Q: What chemical problem does this site on bacterial ribosome hibernation promoting factor pose?

A: It mixes oily and polar side chains across a helix, neighbouring strands and the chain's start. A binder must cover the oily ones while offering partners to the polar groups it buries. The structures and binding effects here are computed, not measured.

Q: The target is: MNLQIQSHDFALTEGLRQHVETRLACALNHGQEVVTRIVVRLADVNGPRGGEDKSCSIEVRIKGAPALVVEDTQSDLYVAVDRASGRIGRTLDRYLARRREAAMPAASQQPSPAEERP

The starting nanobody is: QVQLQESGGGLVQAGGSLRLSCAKSGRNVRFNAMGWFRQAPGKEREFVAAISSRDGRTNYADSVKGRFTILRDKGMNTAYLQMNSLEPEDTAVYYCAASFFGYTVSTYWTFWGQGTQVTVSS

Backbone model:
């Protein structure tokens, strides 16, 4: 899967790039067979005045399916990345679960075990 | 959490050979590429070798071409660096690195090991 990181109105630091990549590697690992491309868009909407003005948008492109998109906005860009990465990971997991259920004959269908992780 | 661990470092005489290993532990993550870097005392870290998981293409620094060979396990869980005809100038801490994502322009190395010392005596 290919990763593209876009930053709007600020320079992408090596530390921020490393953080995005590490978080997404963990979150999207289960989708390696279906995910083709990931686009991360980072923005600082209001500048240094504070408030929830740092956004992280993550678009995951999947073979033969509509893209998955999440966005999170926080006062700290690293926190926005963390939360968006968690959300896109859970969104991907739900997509993969539905894909497995749709691919199975109804007669062989069983209750899915709850997937709980801290 | 993904961890890389190097092994096989040590002391060897000039002209000798050594084989480094890099094993993945923690989460089962499939790497896009694995590579080796080294850092000699007082110098910046430098690229040594890399191997792609998708097509097995290899790249080497000019200083090690013909002497070093990067190899991988079929499952990409382990990478090796075979080092032949070692010279005192090869003395360094050797680091394993791995890339998870593909990139259009250049490879970015997401995961790093702690390093293993290689010392080549004359």
């Amino acid at each position: 899967m290919n990763l593209q990181i876009q930053s709007h109105d600020f320079a992408l630091t090596e530390g921020l790039r490393q953080h995005v990549e590490t978080r997404l590697a963990c979150a999207l690992n289960h989708g390696q067979e279906v995910v083709t491309r990931i686009v991360v868009r980072l923005a600082d909407v209001n500048g240094p005045r504070g408030g929830e003005d740092k956004s992280c948008s993550i678009e995951v492109r999947i073979k033969g399916a509509p893209a998955l998109v999440v966005e999170d906005t926080q006062s700290d860009l690293y926190v926005a990345v963390d939360r968006a990465s968690g959300r896109i990971g859970r969104t991907l997991d739900r997509y993969l679960a539905r894909r497995r259920e749709a691919a199975m004959p109804a007669a062989s269908q069983q209750p899915s075990p709850a997937e709980e992780r801290p | 959490q993904v961890q890389l661990q190097e092994s096989g470092g040590g002391l060897v005489q000039a002209g000798g050979s050594l084989r480094l290993s890099c094993a993945k532990s923690g989460r089962n993550v499939r790497f896009n590429a694995m590579g080796w870097f080294r850092q000699a005392p007082g110098k910046e870290r430098e690229f040594v070798a890399a191997i792609s998981s998708r097509d097995g293409r290899t790249n080497y620094a000019d200083s090690v071409k013909g002497r070093f060979t990067i190899l991988r396990d079929k499952g990409m869980n382990t990478a090796y660096l075979q080092m032949n005809s070692l010279e005192p100038e090869d003395t360094a801490v050797y680091y394993c690195a791995a890339s998870f994502f593909g990139y259009t322009v250049s490879t970015y190395w997401t995961f790093w090991g702690q390093g293993t010392q290689v010392t080549v005596s004359s």

Numbering runs sequentially along each chain, not by an antibody scheme. How does a nanobody variant fare with valine 29 to glutamine, phenylalanine 101 to leucine and tyrosine 103 to histidine?

A: It is predicted to bind more weakly, with no reliable pose. In the parent, meaning the best design so far, CDR3's Phe101 nestles among target Met1, Leu3, Glu21, Leu24, Ala25 and Ile38. Leucine may underfill that largely oily pocket, though the changes cannot be separated.

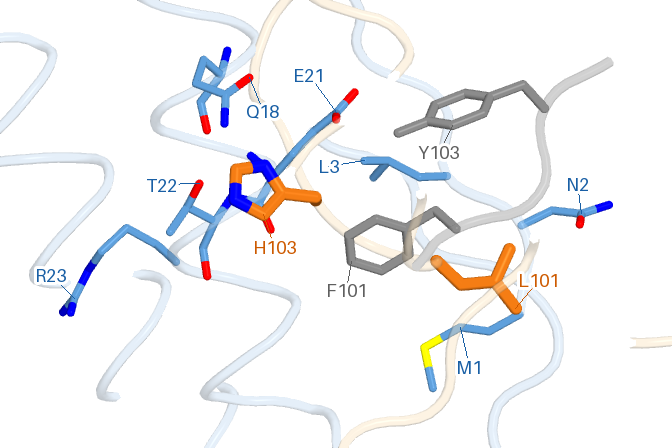
Phenylalanine 101 to leucine and tyrosine 103 to histidine, overlaid on the parent's pose near target Leu3 and Glu21, with old side chains gray, new ones orange and target residues blue. Throughout, dashed lines are the polar contacts of just the one model drawn; a bond that most other predictions lack is treated as absent in the text.

Q: What about arginine 30 to histidine, phenylalanine 100 to glycine and tyrosine 108 to proline?

A: Predicted affinity falls, and the placement is uncertain. The parent's Arg30, in CDR1, hydrogen-bonds to target Gln32, while Phe100 covers target Met1, Ala25 and Gln32. Shortening one and stripping the other plausibly weakens both holds.

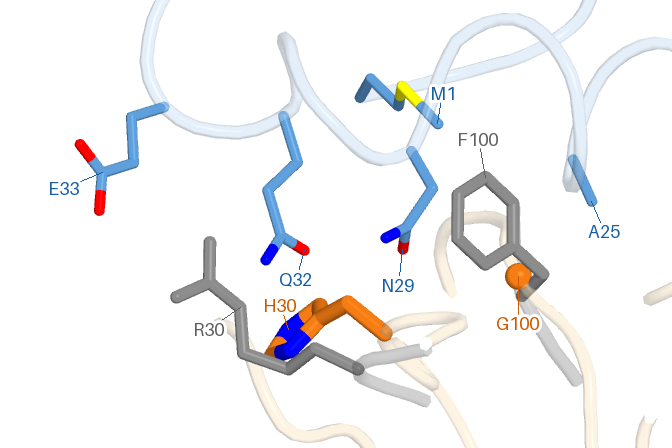
Arginine 30 to histidine and phenylalanine 100 to glycine, near target Ala25 and Gln32.

Q: And arginine 27 to glutamate, valine 29 to aspartate and phenylalanine 101 to leucine?

A: This is a predicted loss, without a dependable pose. Binder Arg27 only grazes target Cys26, so the likelier costs are shrinking Phe101 and putting a charge where Val29 meets target Asn29.

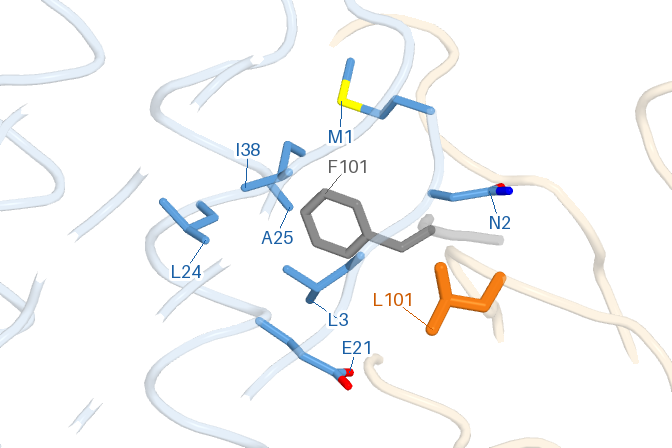
Phenylalanine 101 to leucine, overlaid on the parent's pose near target Leu3, Leu24 and Ile38.

Q: What comes of phenylalanine 100 to leucine with tyrosine 108 to serine?

A: The pair is expected to reduce affinity, and no trustworthy pose emerges. Both remove CDR3 rings that lie against the target, Tyr108's against Arg17 and Glu21. Either could be responsible.

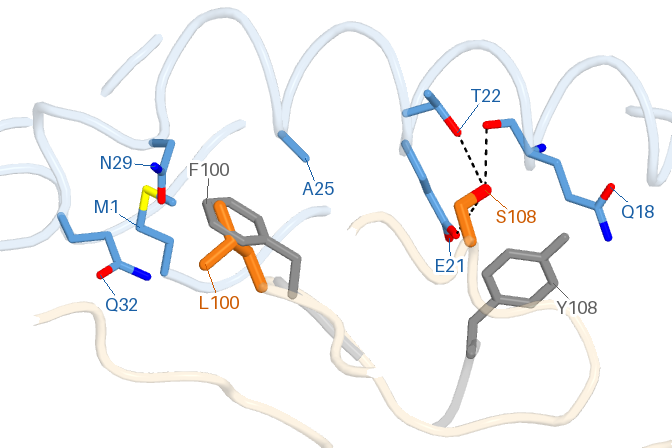
Phenylalanine 100 to leucine and tyrosine 108 to serine, near target Glu21 and Ala25.

Q: How about arginine 27 to valine, valine 29 to isoleucine and phenylalanine 111 to tryptophan?

A: Predicted affinity rises sharply, making this the parent. Val27 settles against target Cys26, and Ile29 against target Ala25 and Cys26. Where Phe111 only brushes target Ala25, Trp111 rests on it and on Thr22, to which its ring NH can hydrogen-bond. Fuller coverage of the helix probably helps, though the credit is shared.

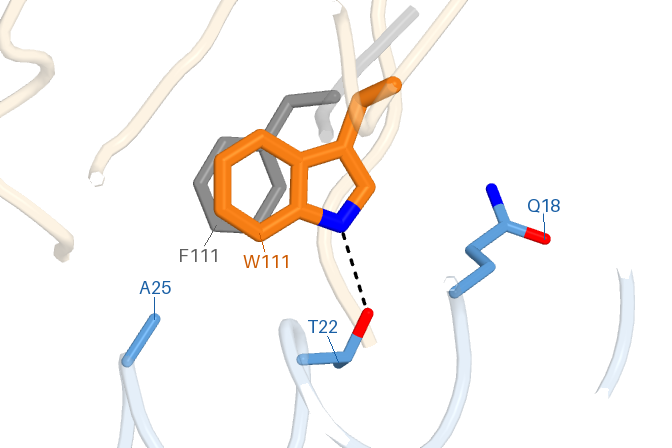
Phenylalanine 111 to tryptophan, near target Gln18, Thr22 and Ala25.

Q: What happens with arginine 30 to isoleucine and phenylalanine 101 to leucine?

A: A large loss is predicted, with the binding geometry unresolved. Isoleucine could retain Arg30's backbone bonds to target Asn29 and Gln32, but lacks its reach along Gln32. Leucine again removes the pocket's ring.

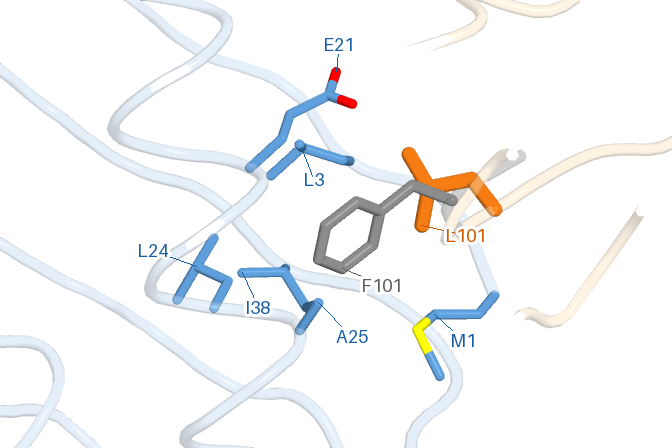
Phenylalanine 101 to leucine, near target Met1, Leu3 and Leu24.

Q: And phenylalanine 100 to tyrosine, phenylalanine 101 to threonine and tyrosine 108 to leucine?

A: The variant is predicted to bind much more weakly and has no convincing pose. Small, polar threonine seems a poor substitute for Phe101 among target Leu3, Leu24 and Ile38, although the other changes may contribute.

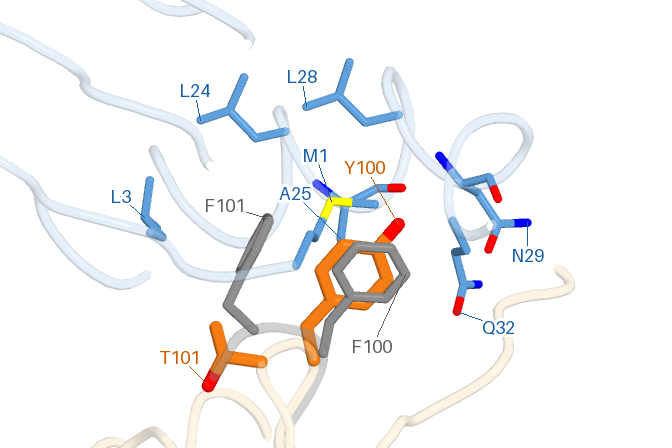
Phenylalanine 100 to tyrosine and phenylalanine 101 to threonine, overlaid on the parent's pose near target Leu24 and Asn29.

Q: What about serine 99 to arginine, glycine 102 to glutamate and tyrosine 108 to glycine?

A: They bring a predicted gain and are carried forward. The pose shifts. Gly102 pairs backbones with target Met1 and Leu3; Glu102 keeps the Met1 pairing, lies against that residue and adds a side-chain bond to its backbone, perhaps favoured by the positive amino terminus. Gly108 trades ring packing for a backbone bond to target Glu21. Binder Thr104 and Ser106 gain bonds to the backbone of target Leu3 and Ile5, while position 99 still makes no lasting contact.

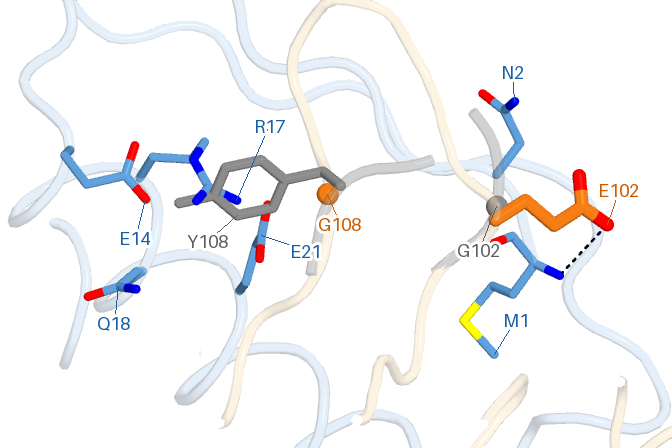
Tyrosine 108 to glycine and glycine 102 to glutamate, near target Met1, Arg17 and Glu21.

Q: How do arginine 30 to threonine, serine 106 to aspartate and threonine 110 to asparagine fare?

A: Predicted affinity falls steeply. Thr30 keeps the backbone bonds but loses Arg30's packing against target Gln32 and its salt bridge to Glu33. Asp106 lets go of target Ile5. Asn110 still bonds to target Glu21 but lacks threonine's snug fit there, possibly for want of its methyl group.

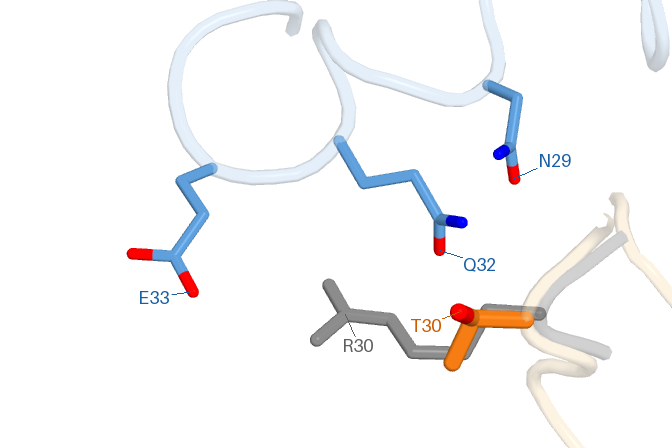
Arginine 30 to threonine, near target Asn29, Gln32 and Glu33.

Q: And phenylalanine 31 to leucine with serine 106 to glutamate?

A: This variant is predicted to bind more tightly and becomes the parent. The contacts don't explain why: neither new residue touches the target consistently, and Ser106's hold on target Ile5 disappears. As the pose shifts, target Cys26 meets binder Val27 instead of Ile29. The Ile5 contact appears dispensable.

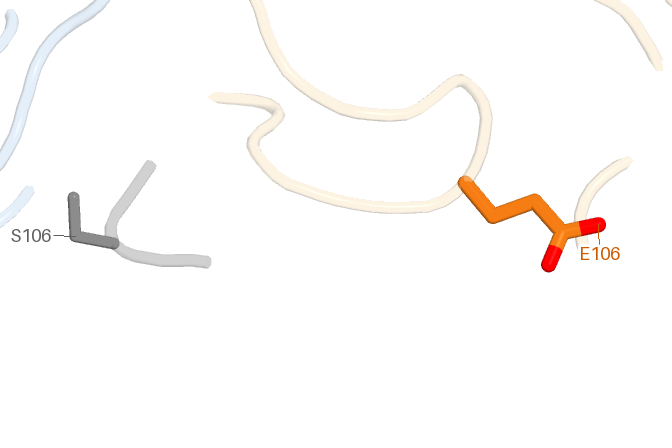
Serine 106 to glutamate, with the old binder overlaid on the new pose and no target residue near enough to draw.

Q: What follows from isoleucine 29 to glycine, arginine 54 to histidine and phenylalanine 100 to isoleucine?

A: They are expected to reduce affinity greatly, and the pose is doubtful. Binder Ile29 and Phe100 both cover target Ala25 and Asn29, so trimming them may expose that patch. Arg54, in CDR2, has no stable contact to lose.

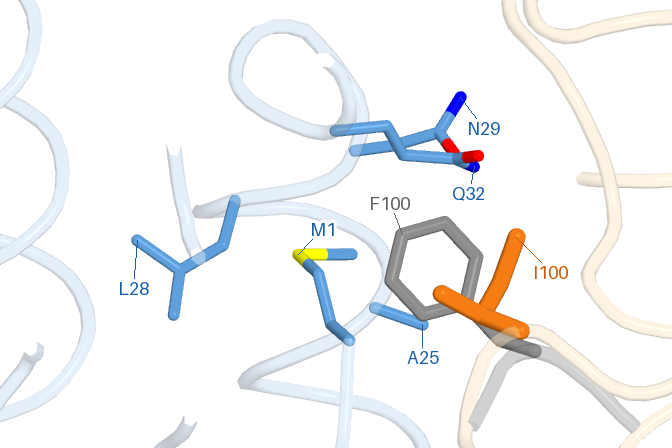
Phenylalanine 100 to isoleucine, near target Met1, Ala25 and Asn29.

Q: What about asparagine 28 to tyrosine and phenylalanine 100 to tyrosine?

A: The result is a large predicted loss, which the contacts hardly explain. Tyr28 keeps the backbone bond to target Asn29, and Tyr100 keeps its neighbours while adding a bond to that same residue. Binder Glu102 does lose its packing against target Met1. An extra hydrogen bond need not repay the cost of shedding water.

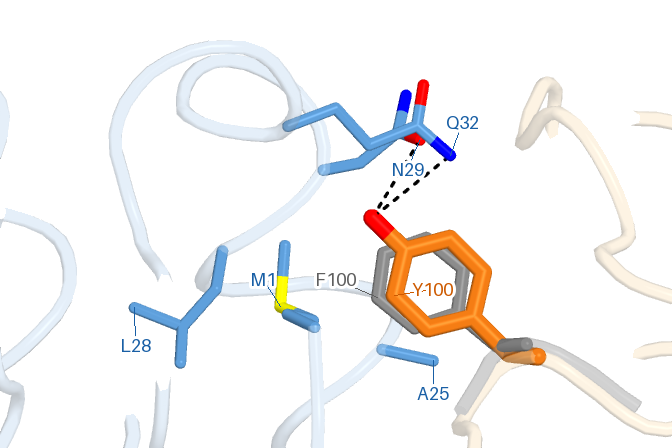
Phenylalanine 100 to tyrosine, near target Ala25, Asn29 and Gln32.

Q: And phenylalanine 100 to serine, phenylalanine 101 to histidine and tyrosine 103 to asparagine?

A: Much weaker binding is predicted, with no settled pose. Polar groups replace the rings covering target Met1 and Ala25, probably a poor match, and asparagine may be too short for Tyr103's bond to target Glu21.

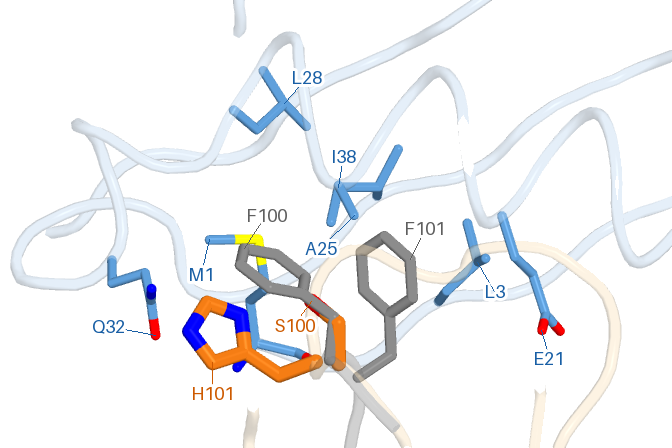
Phenylalanine 101 to histidine and phenylalanine 100 to serine, overlaid on the parent's pose near target Met1, Leu3 and Ala25.

Q: How about isoleucine 29 to valine with phenylalanine 100 to valine?

A: Predicted affinity drops. Val29 stays on target Ala25, exchanging Asn29 for Cys26. Val100 also keeps Ala25 but no longer reaches target Met1, Asn29 or Gln32, suggesting that oiliness without breadth is insufficient.

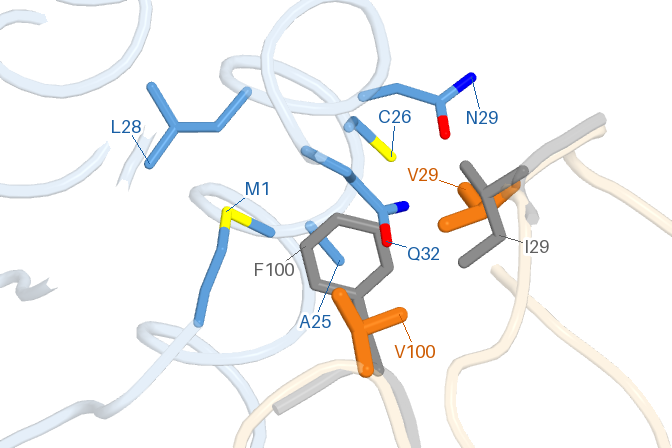
Phenylalanine 100 to valine and isoleucine 29 to valine, near target Ala25, Cys26 and Asn29.

Q: What happens with arginine 54 to lysine, glutamate 102 to serine and tryptophan 111 to phenylalanine?

A: A large predicted loss follows. Phe111, lacking the ring NH, keeps target Ala25 but loses Thr22. Ser102 bonds to target Met1 without lying against it, and Lys54 makes no lasting contact. The shifted pose also loosens binder Val27 and Arg30, so the cost may be spread out.

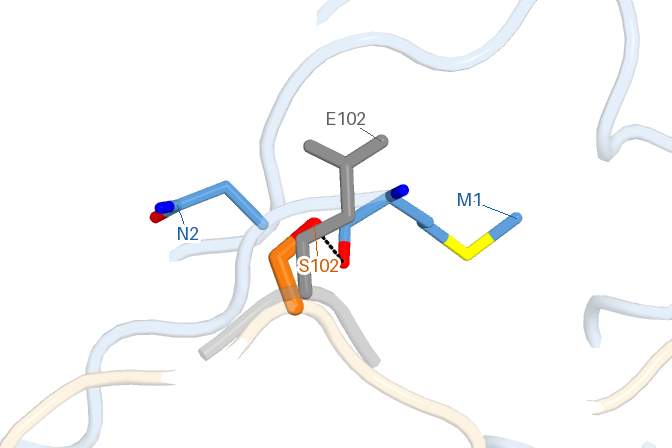
Glutamate 102 to serine, near target Met1 and Asn2.

Q: And tyrosine 103 to leucine with threonine 110 to asparagine?

A: These are expected to reduce affinity substantially. Leucine cannot make Tyr103's hydrogen bond to target Glu21. Asn110 keeps its own, but loses the packing there and the backbone bond to target Gln18. Binder Trp111's bond to target Thr22 also goes, suggesting these neighbours support one another.

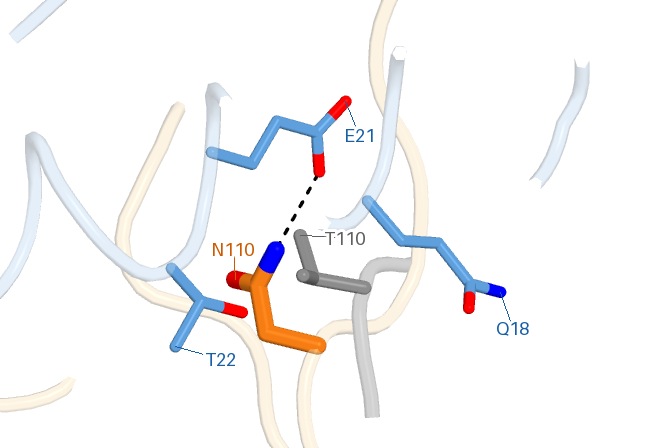
Threonine 110 to asparagine, near target Gln18, Glu21 and Thr22.

Q: What about isoleucine 29 to arginine, phenylalanine 101 to tyrosine and glutamate 102 to leucine?

A: Predicted affinity falls a long way, and the pose cannot be trusted. Arginine would put a charge beside target Ala25, tyrosine a hydroxyl in the oily pocket, and leucine would remove the acid near target Met1. Any could contribute.

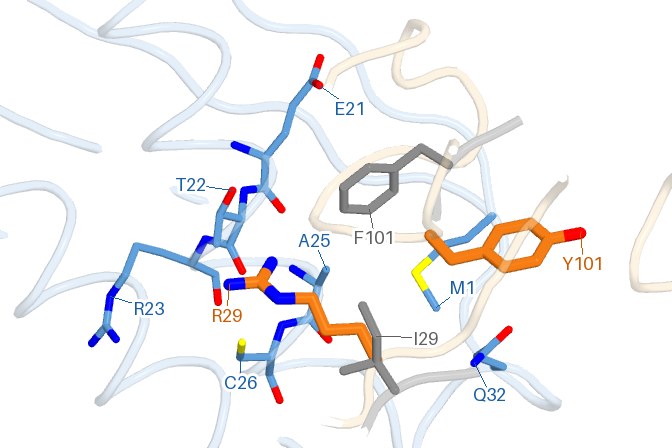
Phenylalanine 101 to tyrosine and isoleucine 29 to arginine, overlaid on the parent's pose near target Glu21, Ala25 and Cys26.

Q: Which design is best overall?

A: The one carrying Val27, Ile29, Leu31, Arg99, Glu102, Glu106, Gly108 and Trp111. It is predicted to bind far more tightly than the start, with a confidently modelled interface.

Its sequence is: QVQLQESGGGLVQAGGSLRLSCAKSGVNIRLNAMGWFRQAPGKEREFVAAISSRDGRTNYADSVKGRFTILRDKGMNTAYLQMNSLEPEDTAVYYCAARFFEYTVETGWTWWGQGTQVTVSS

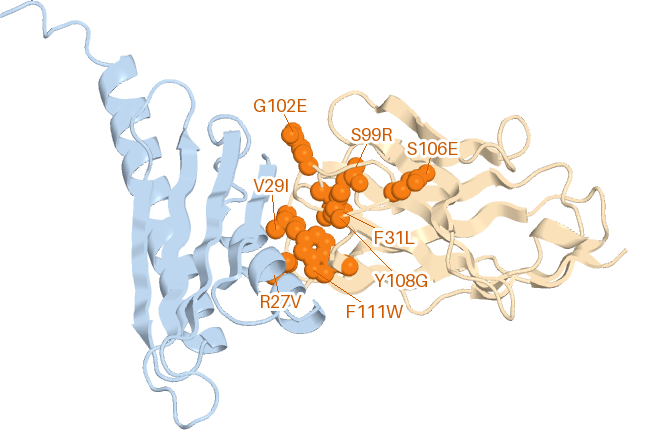
The final complex, target pale blue and binder pale orange, with side chains that differ from the start as orange spheres.

Q: What does this target want from a binder?

A: The predictions favor an aromatic core: binder Phe101 in the pocket lined by target Leu3, Leu24 and Ile38, and Phe100 spanning target Met1 to Gln32. Around it, they favor compact oily residues at binder positions 27 and 29 against target Cys26 and Ala25, and Trp111 on target Thr22.

At the polar rim, they favor binder Tyr103 and Thr110 as hydrogen-bond donors to target Glu21, Glu102 beside target Met1, and Arg30 reaching target Gln32 and Glu33, with the backbone of binder residues 28 and 30 bonding to target Asn29.

They disfavor shrinking either core phenylalanine or making it more polar, placing charge at binder position 29, and removing the donor at 103 or the threonine at 110. Because every variant combines changes, these preferences remain inferences.